Side-chain changes in a minibinder against YbeY

The target is endoribonuclease YbeY from Cyanophyceae.

Target sequence: MANHELTVEVEVFGEAIAEVEAIAPATTWQTWLQTWLRQLAPTLSPIQAYELSLQFTTDAGIAALNRDFRQQDRPTDVLSFAGVDDTPLPLAVLATIPFNLGDLVISVETAQKQCDAHGHSLREELAWLAAHGLLHLLGWDHPDEAQLQAMWAMQRSLLASVGLSLPESAYVAETG

Starting binder: LLPGKDVFRMHVKDGTVRLVVRDKDGEYSIVNMGKMSPDEIERLRREVTAYAFHELGTIRVYA

In silico complex, binder last:
Amino acid sequence: MANHELTVEVEVFGEAIAEVEAIAPATTWQTWLQTWLRQLAPTLSPIQAYELSLQFTTDAGIAALNRDFRQQDRPTDVLSFAGVDDTPLPLAVLATIPFNLGDLVISVETAQKQCDAHGHSLREELAWLAAHGLLHLLGWDHPDEAQLQAMWAMQRSLLASVGLSLPESAYVAETG
Amino acid sequence: LLPGKDVFRMHVKDGTVRLVVRDKDGEYSIVNMGKMSPDEIERLRREVTAYAFHELGTIRVYA
Repeated sequence: MANHELTVEVEVFGEAIAEVEAIAPATTWQTWLQTWLRQLAPTLSPIQAYELSLQFTTDAGIAALNRDFRQQDRPTDVLSFAGVDDTPLPLAVLATIPFNLGDLVISVETAQKQCDAHGHSLREELAWLAAHGLLHLLGWDHPDEAQLQAMWAMQRSLLASVGLSLPESAYVAETG
Repeated sequence: LLPGKDVFRMHVKDGTVRLVVRDKDGEYSIVNMGKMSPDEIERLRREVTAYAFHELGTIRVYA
């Protein structure tokens, strides 16, 4: 067997990148997302090659995107720009370039507020949000509680695969 | 962006940009844009994403 190992190329950038570099450099994101994608094992690329972009920005930066693409003029923690496979590309095209999963955009400012509230590190929060966004790029969604819990369970598994964990109380369906 | 073609995908490797496009007859092809600066790539990515989302309906946005 010539190839059984999936690869991913991750472009890491953004106006908040300097802050993120201090806690998780670009090589860390490359390693984490490749590990996660190998675990998730998508079959969208006949050459098992994928790519995505990961942008770290501010509340203002992500609010502009949220306004433009979701008609919500406010920050959010992560946005995923995922390709919809309603018109599949020809195999000849898919065999010549990595499959573009899309783009992830994370507000570091919102992530900081959330990790403070949950009682874990910014490193852990950013990893959680990136894992969440990656699942969206692969077609996961959470329109109801059961699907949200399934998605969060997968996010915990992905974090564990790179030696991270969140407190058991973080990201549960309770308020208070 | 490219007259008579819809841009469906954008691929960037080592500053080299390739676009997957479809013409009005439904034929797919790859257009090699060559080497582009980081600023040019960022602008093009935003243009491709906005067009795909608003005009083609080929991108879905999640939070």

Every structure and binding effect described here is computed, not measured.

1. With tryptophan in place of Thr58 and serine in place of Tyr62, the binder's predicted affinity is about the same. Both positions keep their backbone hydrogen bonds, to target Val84 and Ser80 respectively. Serine gives up the ring's packing against target Ser80, Ala82 and Asp141, but new contacts from binder Phe8 and Arg60 may compensate. The starting design remains the baseline.

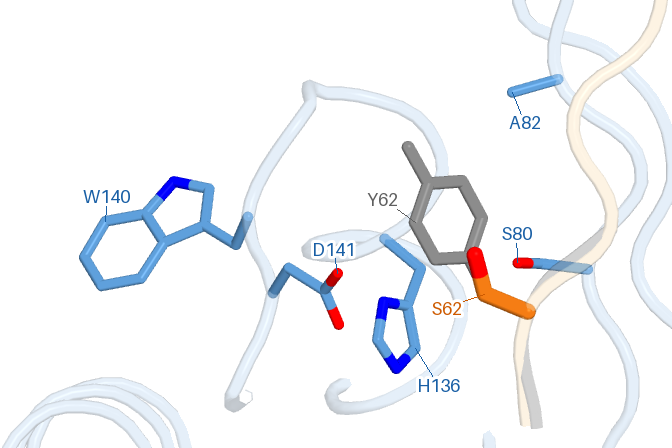
Serine in place of Tyr62 near target Ser80, Ala82, His136 and Asp141, with the old side chain gray, the new one orange and target residues blue. These views use one predicted model apiece and draw its polar contacts as dashes; only those that persist from model to model count as bonds in the text.

2. Aspartate in place of Glu42, together with arginine in place of Phe53, makes binding far less likely, by the model. In the baseline these helix residues graze target Phe13 and rest against target Phe69, respectively. The candidate cannot be placed reliably, so the cost of putting a charge beside Phe69 is only an inference.

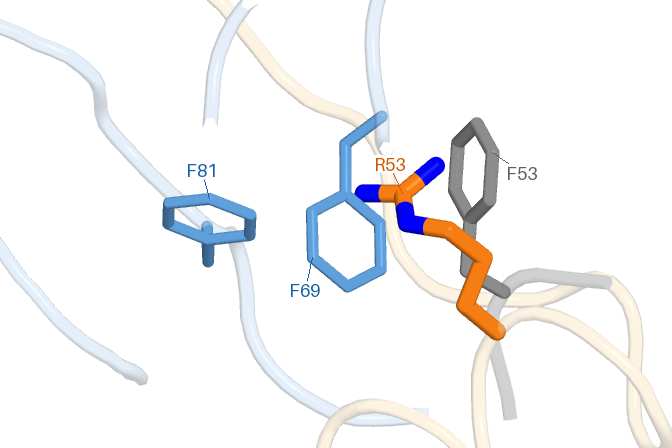
Arginine in place of Phe53, with target Phe69 and Phe81.

3. Histidine in place of Phe53, on its own, decreases predicted affinity sharply. Again no trustworthy complex emerges. Histidine is aromatic but smaller and more polar, which suggests that target Phe69 needs a hydrophobic partner and that a ring alone is not enough.

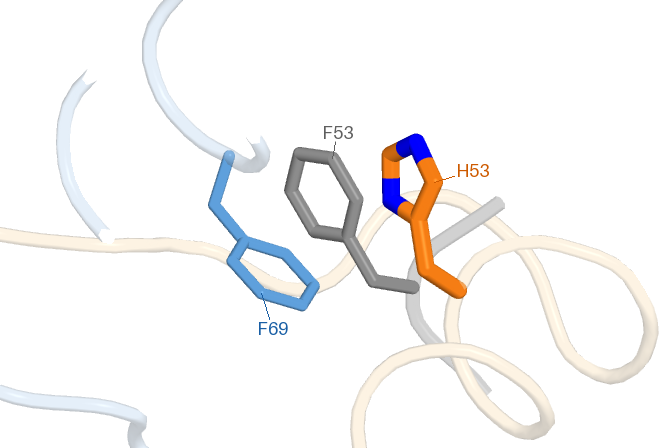
Histidine in place of Phe53, beside target Phe69.

4. A candidate with aspartate in place of Ile59 is far less likely to bind, by the model. The isoleucine, on the binder's fourth strand, lies against target Phe81. No dependable pose is found for aspartate, but burying a carboxylate against that ring would probably be costly.

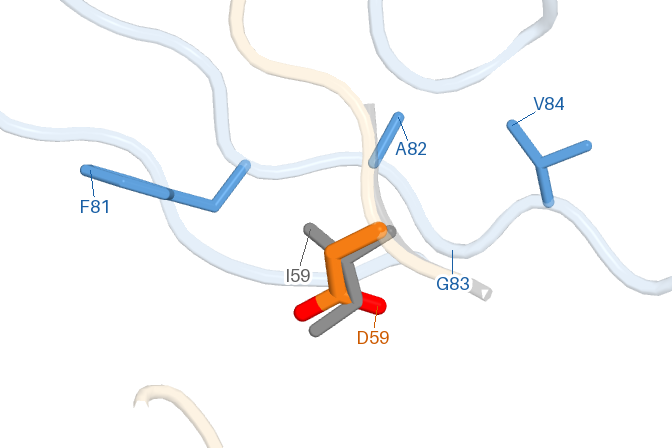
Aspartate in place of Ile59, with target Phe81 through Val84.

5. Valine in place of Tyr28 and arginine in place of His54 leave predicted affinity essentially unchanged. On the third strand, valine still meets target Leu89 and Pro90 and adds Val93, so this nonpolar patch seems not to require a ring. Position 54 only brushes target Asp68 either way. Neither change is kept.

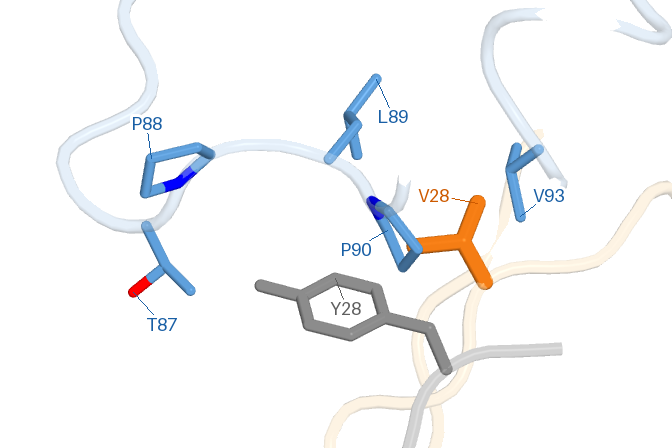
Valine in place of Tyr28, near target Leu89, Pro90 and Val93.

6. With tryptophan in place of Tyr28 and isoleucine in place of Thr49, predicted affinity increases. Tryptophan keeps the contacts with target Leu89 and Pro90. Isoleucine sits against target Phe69 and Phe81, as threonine does, and also reaches Asp103. Trading a hydroxyl for hydrocarbon plausibly suits those two rings, although the gain cannot be assigned to either change alone. Both enter the baseline.

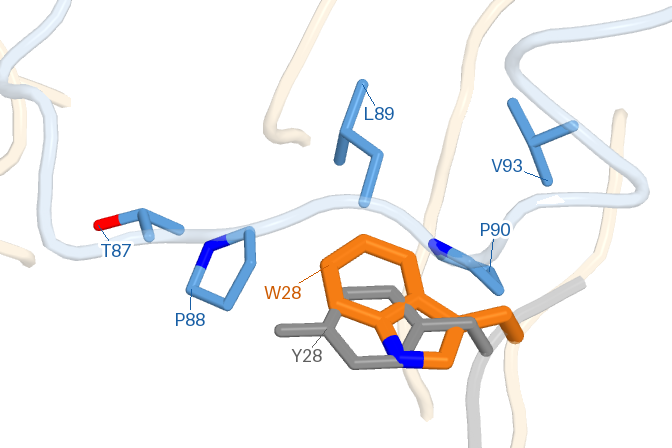
Tryptophan in place of Tyr28, near target Leu89, Pro90 and Val93.

7. Phenylalanine in place of Arg60 makes the design less likely to bind, by the model. Either residue forms a backbone hydrogen bond with target Ala82 and leans on Val84, so the contacts do not explain the decline. Arginine stays.

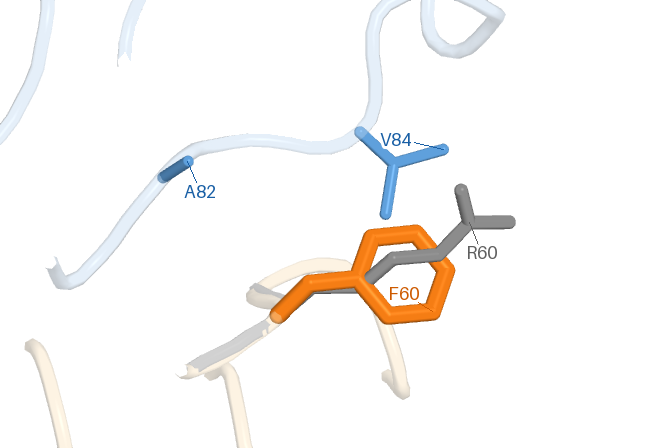
Phenylalanine in place of Arg60, with target Ala82 and Val84.

8. Lysine in place of His11 decreases predicted affinity. This first-strand histidine hydrogen-bonds to target Glu51 and fits against Ile97 and Pro98. Lysine forms salt bridges with target Glu9 and Glu51 but loses both nonpolar contacts, while binder Val20 and Arg45 also lose packing. The added charge pairs apparently do not make up for the ring's fit.

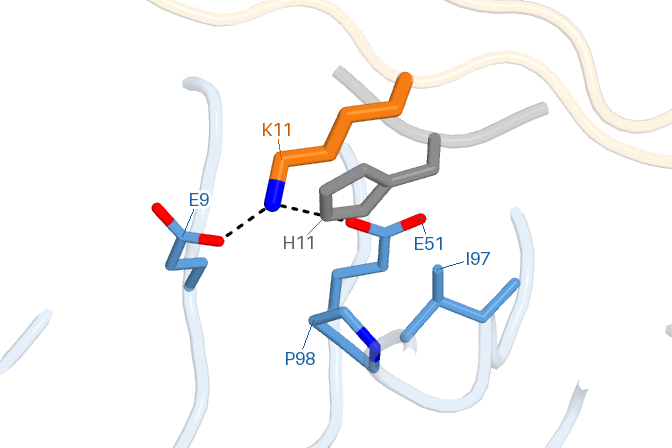
Lysine in place of His11, among target Glu9, Glu51, Ile97 and Pro98.

9. A candidate with tryptophan in place of Arg46 is more likely to bind, by the model. Arginine at this helix position hydrogen-bonds to target Gln55 and touches Leu65. Tryptophan preserves both interactions and adds target Phe69, Phe81 and Val105. The indole probably helps because it combines a hydrogen-bond donor with a broad face for this hydrophobic cluster. This becomes the baseline.

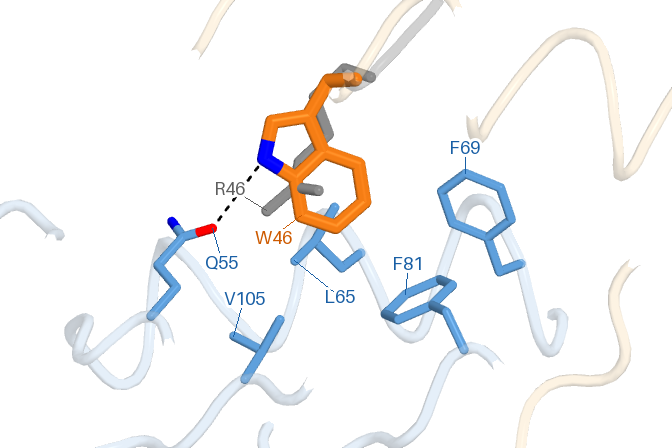
Tryptophan in place of Arg46, among target Gln55, Leu65, Phe69, Phe81 and Val105.

10. With glutamate in place of Val20 and tyrosine in place of Arg45, predicted affinity decreases steeply. In the baseline, Val20 contacts target Val93, and Arg45 forms salt bridges with target Glu11 and Asp103 while lying against Phe13 and Ser53. One change puts charge at a nonpolar contact and the other removes a complementary charge. Either could be responsible, and there is no reliable structure to consult.

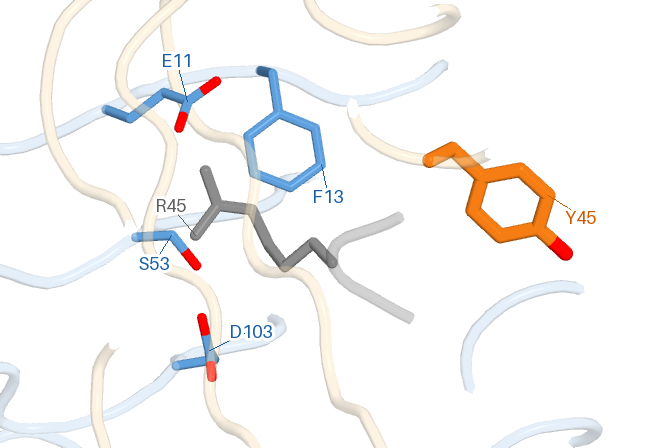
Tyrosine in place of Arg45, laid onto the baseline's pose, with target Glu11, Phe13, Ser53 and Asp103.

11. Arginine in place of Lys13 leaves the design about as likely to bind, by the model. Both form a salt bridge with target Glu9, suggesting that either positive group serves. The baseline keeps lysine.

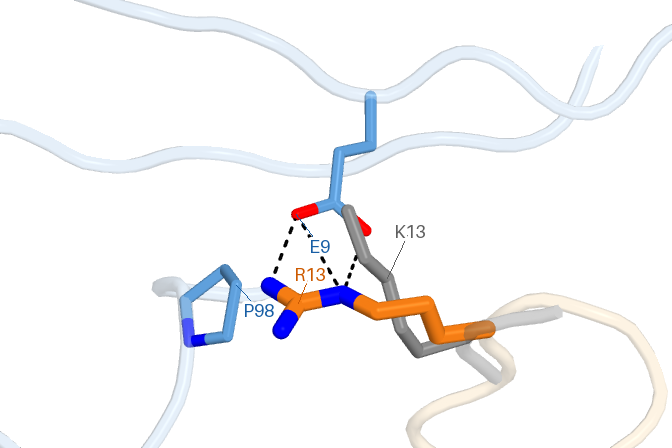
Arginine in place of Lys13, with target Glu9 and Pro98.

12. Leucine in place of Arg9 and arginine in place of Ile41 increase predicted affinity. Both old residues make only glancing contact in the baseline. Leucine now settles against target Leu89 and Asn100, while the new arginine reaches from the helix to form a salt bridge with target Glu11. Each seems better matched to its surroundings, though their contributions are not separated. Both are carried forward.

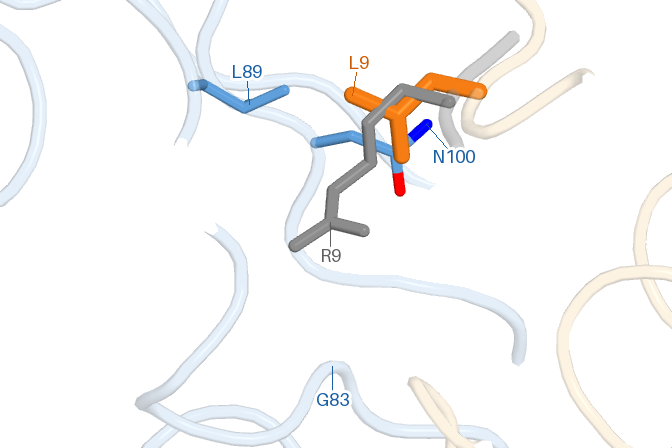
Leucine in place of Arg9, near target Gly83, Leu89 and Asn100.

13. A candidate with lysine in place of Arg41 and tyrosine in place of Ile59 is less likely to bind, by the model. Lysine retains the bridge to target Glu11, and tyrosine touches target Ala82 as well as Phe81. However, binder Thr58 loses its backbone hydrogen bond to target Val84. The bulkier ring may disturb the strand pairing, but the lysine could also contribute.

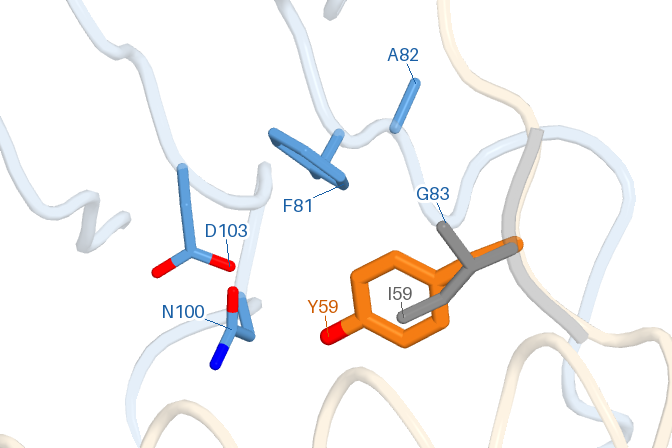
Tyrosine in place of Ile59, near target Phe81, Ala82 and Gly83.

14. With leucine in place of Phe8 and methionine in place of Phe53, predicted affinity decreases. Phe8 rests on target Thr87, whereas leucine finds no lasting partner. Methionine keeps target Phe69 and adds Phe81. The cost may come from the lost contact at position 8, from exchanging a rigid ring for a flexible chain at 53, or from both.

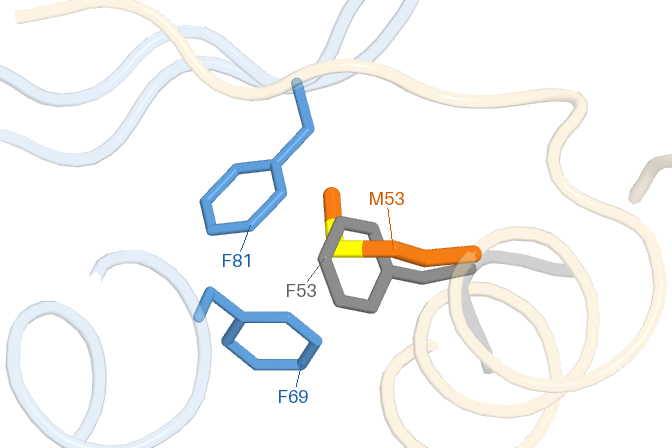
Methionine in place of Phe53, with target Phe69 and Phe81.

15. Valine in place of Ile49 makes no appreciable difference to predicted affinity. The shorter side chain no longer reaches target Asp103 but still covers Phe69 and Phe81, which suggests that the rings are the partners that matter. Isoleucine is retained.

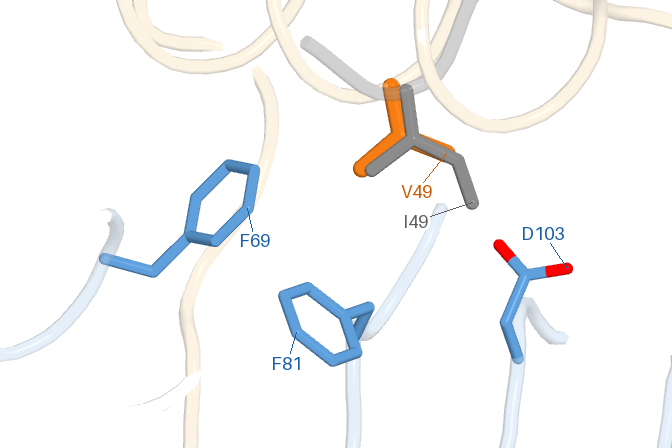
Valine in place of Ile49, with target Phe69, Phe81 and Asp103.

16. Valine in place of Leu9 and leucine in place of Trp28 make binding less likely, by the model. Position 9 keeps target Asn100 and position 28 keeps target Pro90, but both let go of Leu89, and binder Ile30 loses target Thr96. Since valine at 28 is tolerated in candidate 5, where it still touches Leu89, uncovering that leucine is a likelier explanation than smaller size as such.

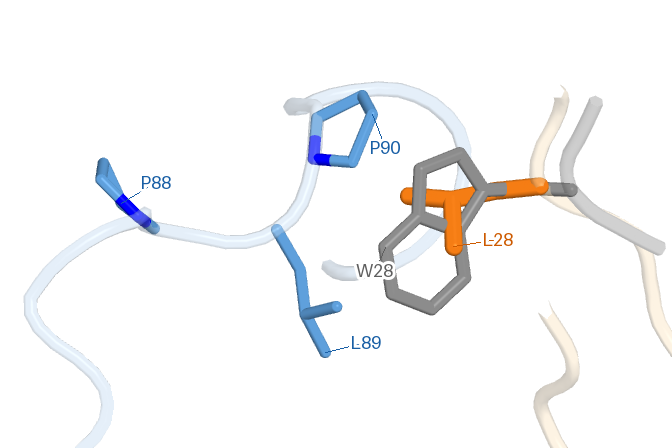
Leucine in place of Trp28, beside target Pro88, Leu89 and Pro90.

The best design overall is candidate 12, which differs from the start by carrying Leu9, Trp28, Arg41, Trp46 and Ile49. By the model, it is far more likely to bind than the starting design.

Final binder: LLPGKDVFLMHVKDGTVRLVVRDKDGEWSIVNMGKMSPDERERLRWEVIAYAFHELGTIRVYA

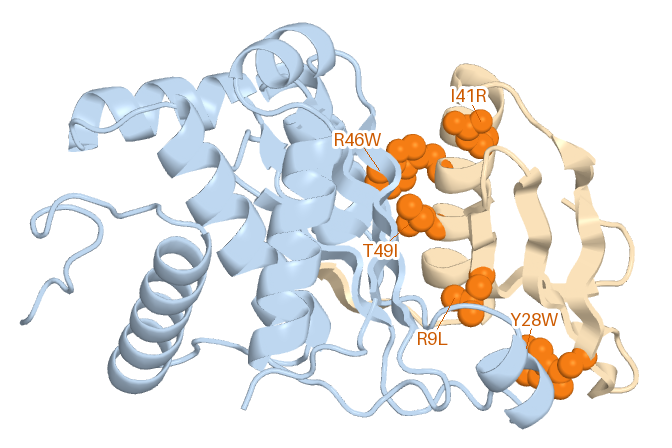
The final complex, with the target pale blue, the binder pale orange and side chains that differ from the start as orange spheres.

The predictions favor a binder helix that covers target Phe69 and Phe81 with hydrophobic side chains: tryptophan at 46, which also hydrogen-bonds to target Gln55, isoleucine or valine at 49, and phenylalanine at 53. Alongside it, the binder's fourth strand contributes Ile59 and Val61, while positions 58, 60 and 62 pair with the target's backbone. Arginine is preferred to phenylalanine at 60, for reasons that are unclear.

Around that core, the favored designs keep target Leu89 covered by nonpolar residues at 9 and 28, and retain histidine at 11. They meet target Glu9 with lysine or arginine at 13, and target Glu11 and Asp103 with the arginines at 41 and 45.

The clearest things to avoid are polar or charged residues at 53 and 59. Paired changes also argue, less directly, against an acid at 20, loss of the charge at 45, a bulky ring at 59 and removal of the ring at 8.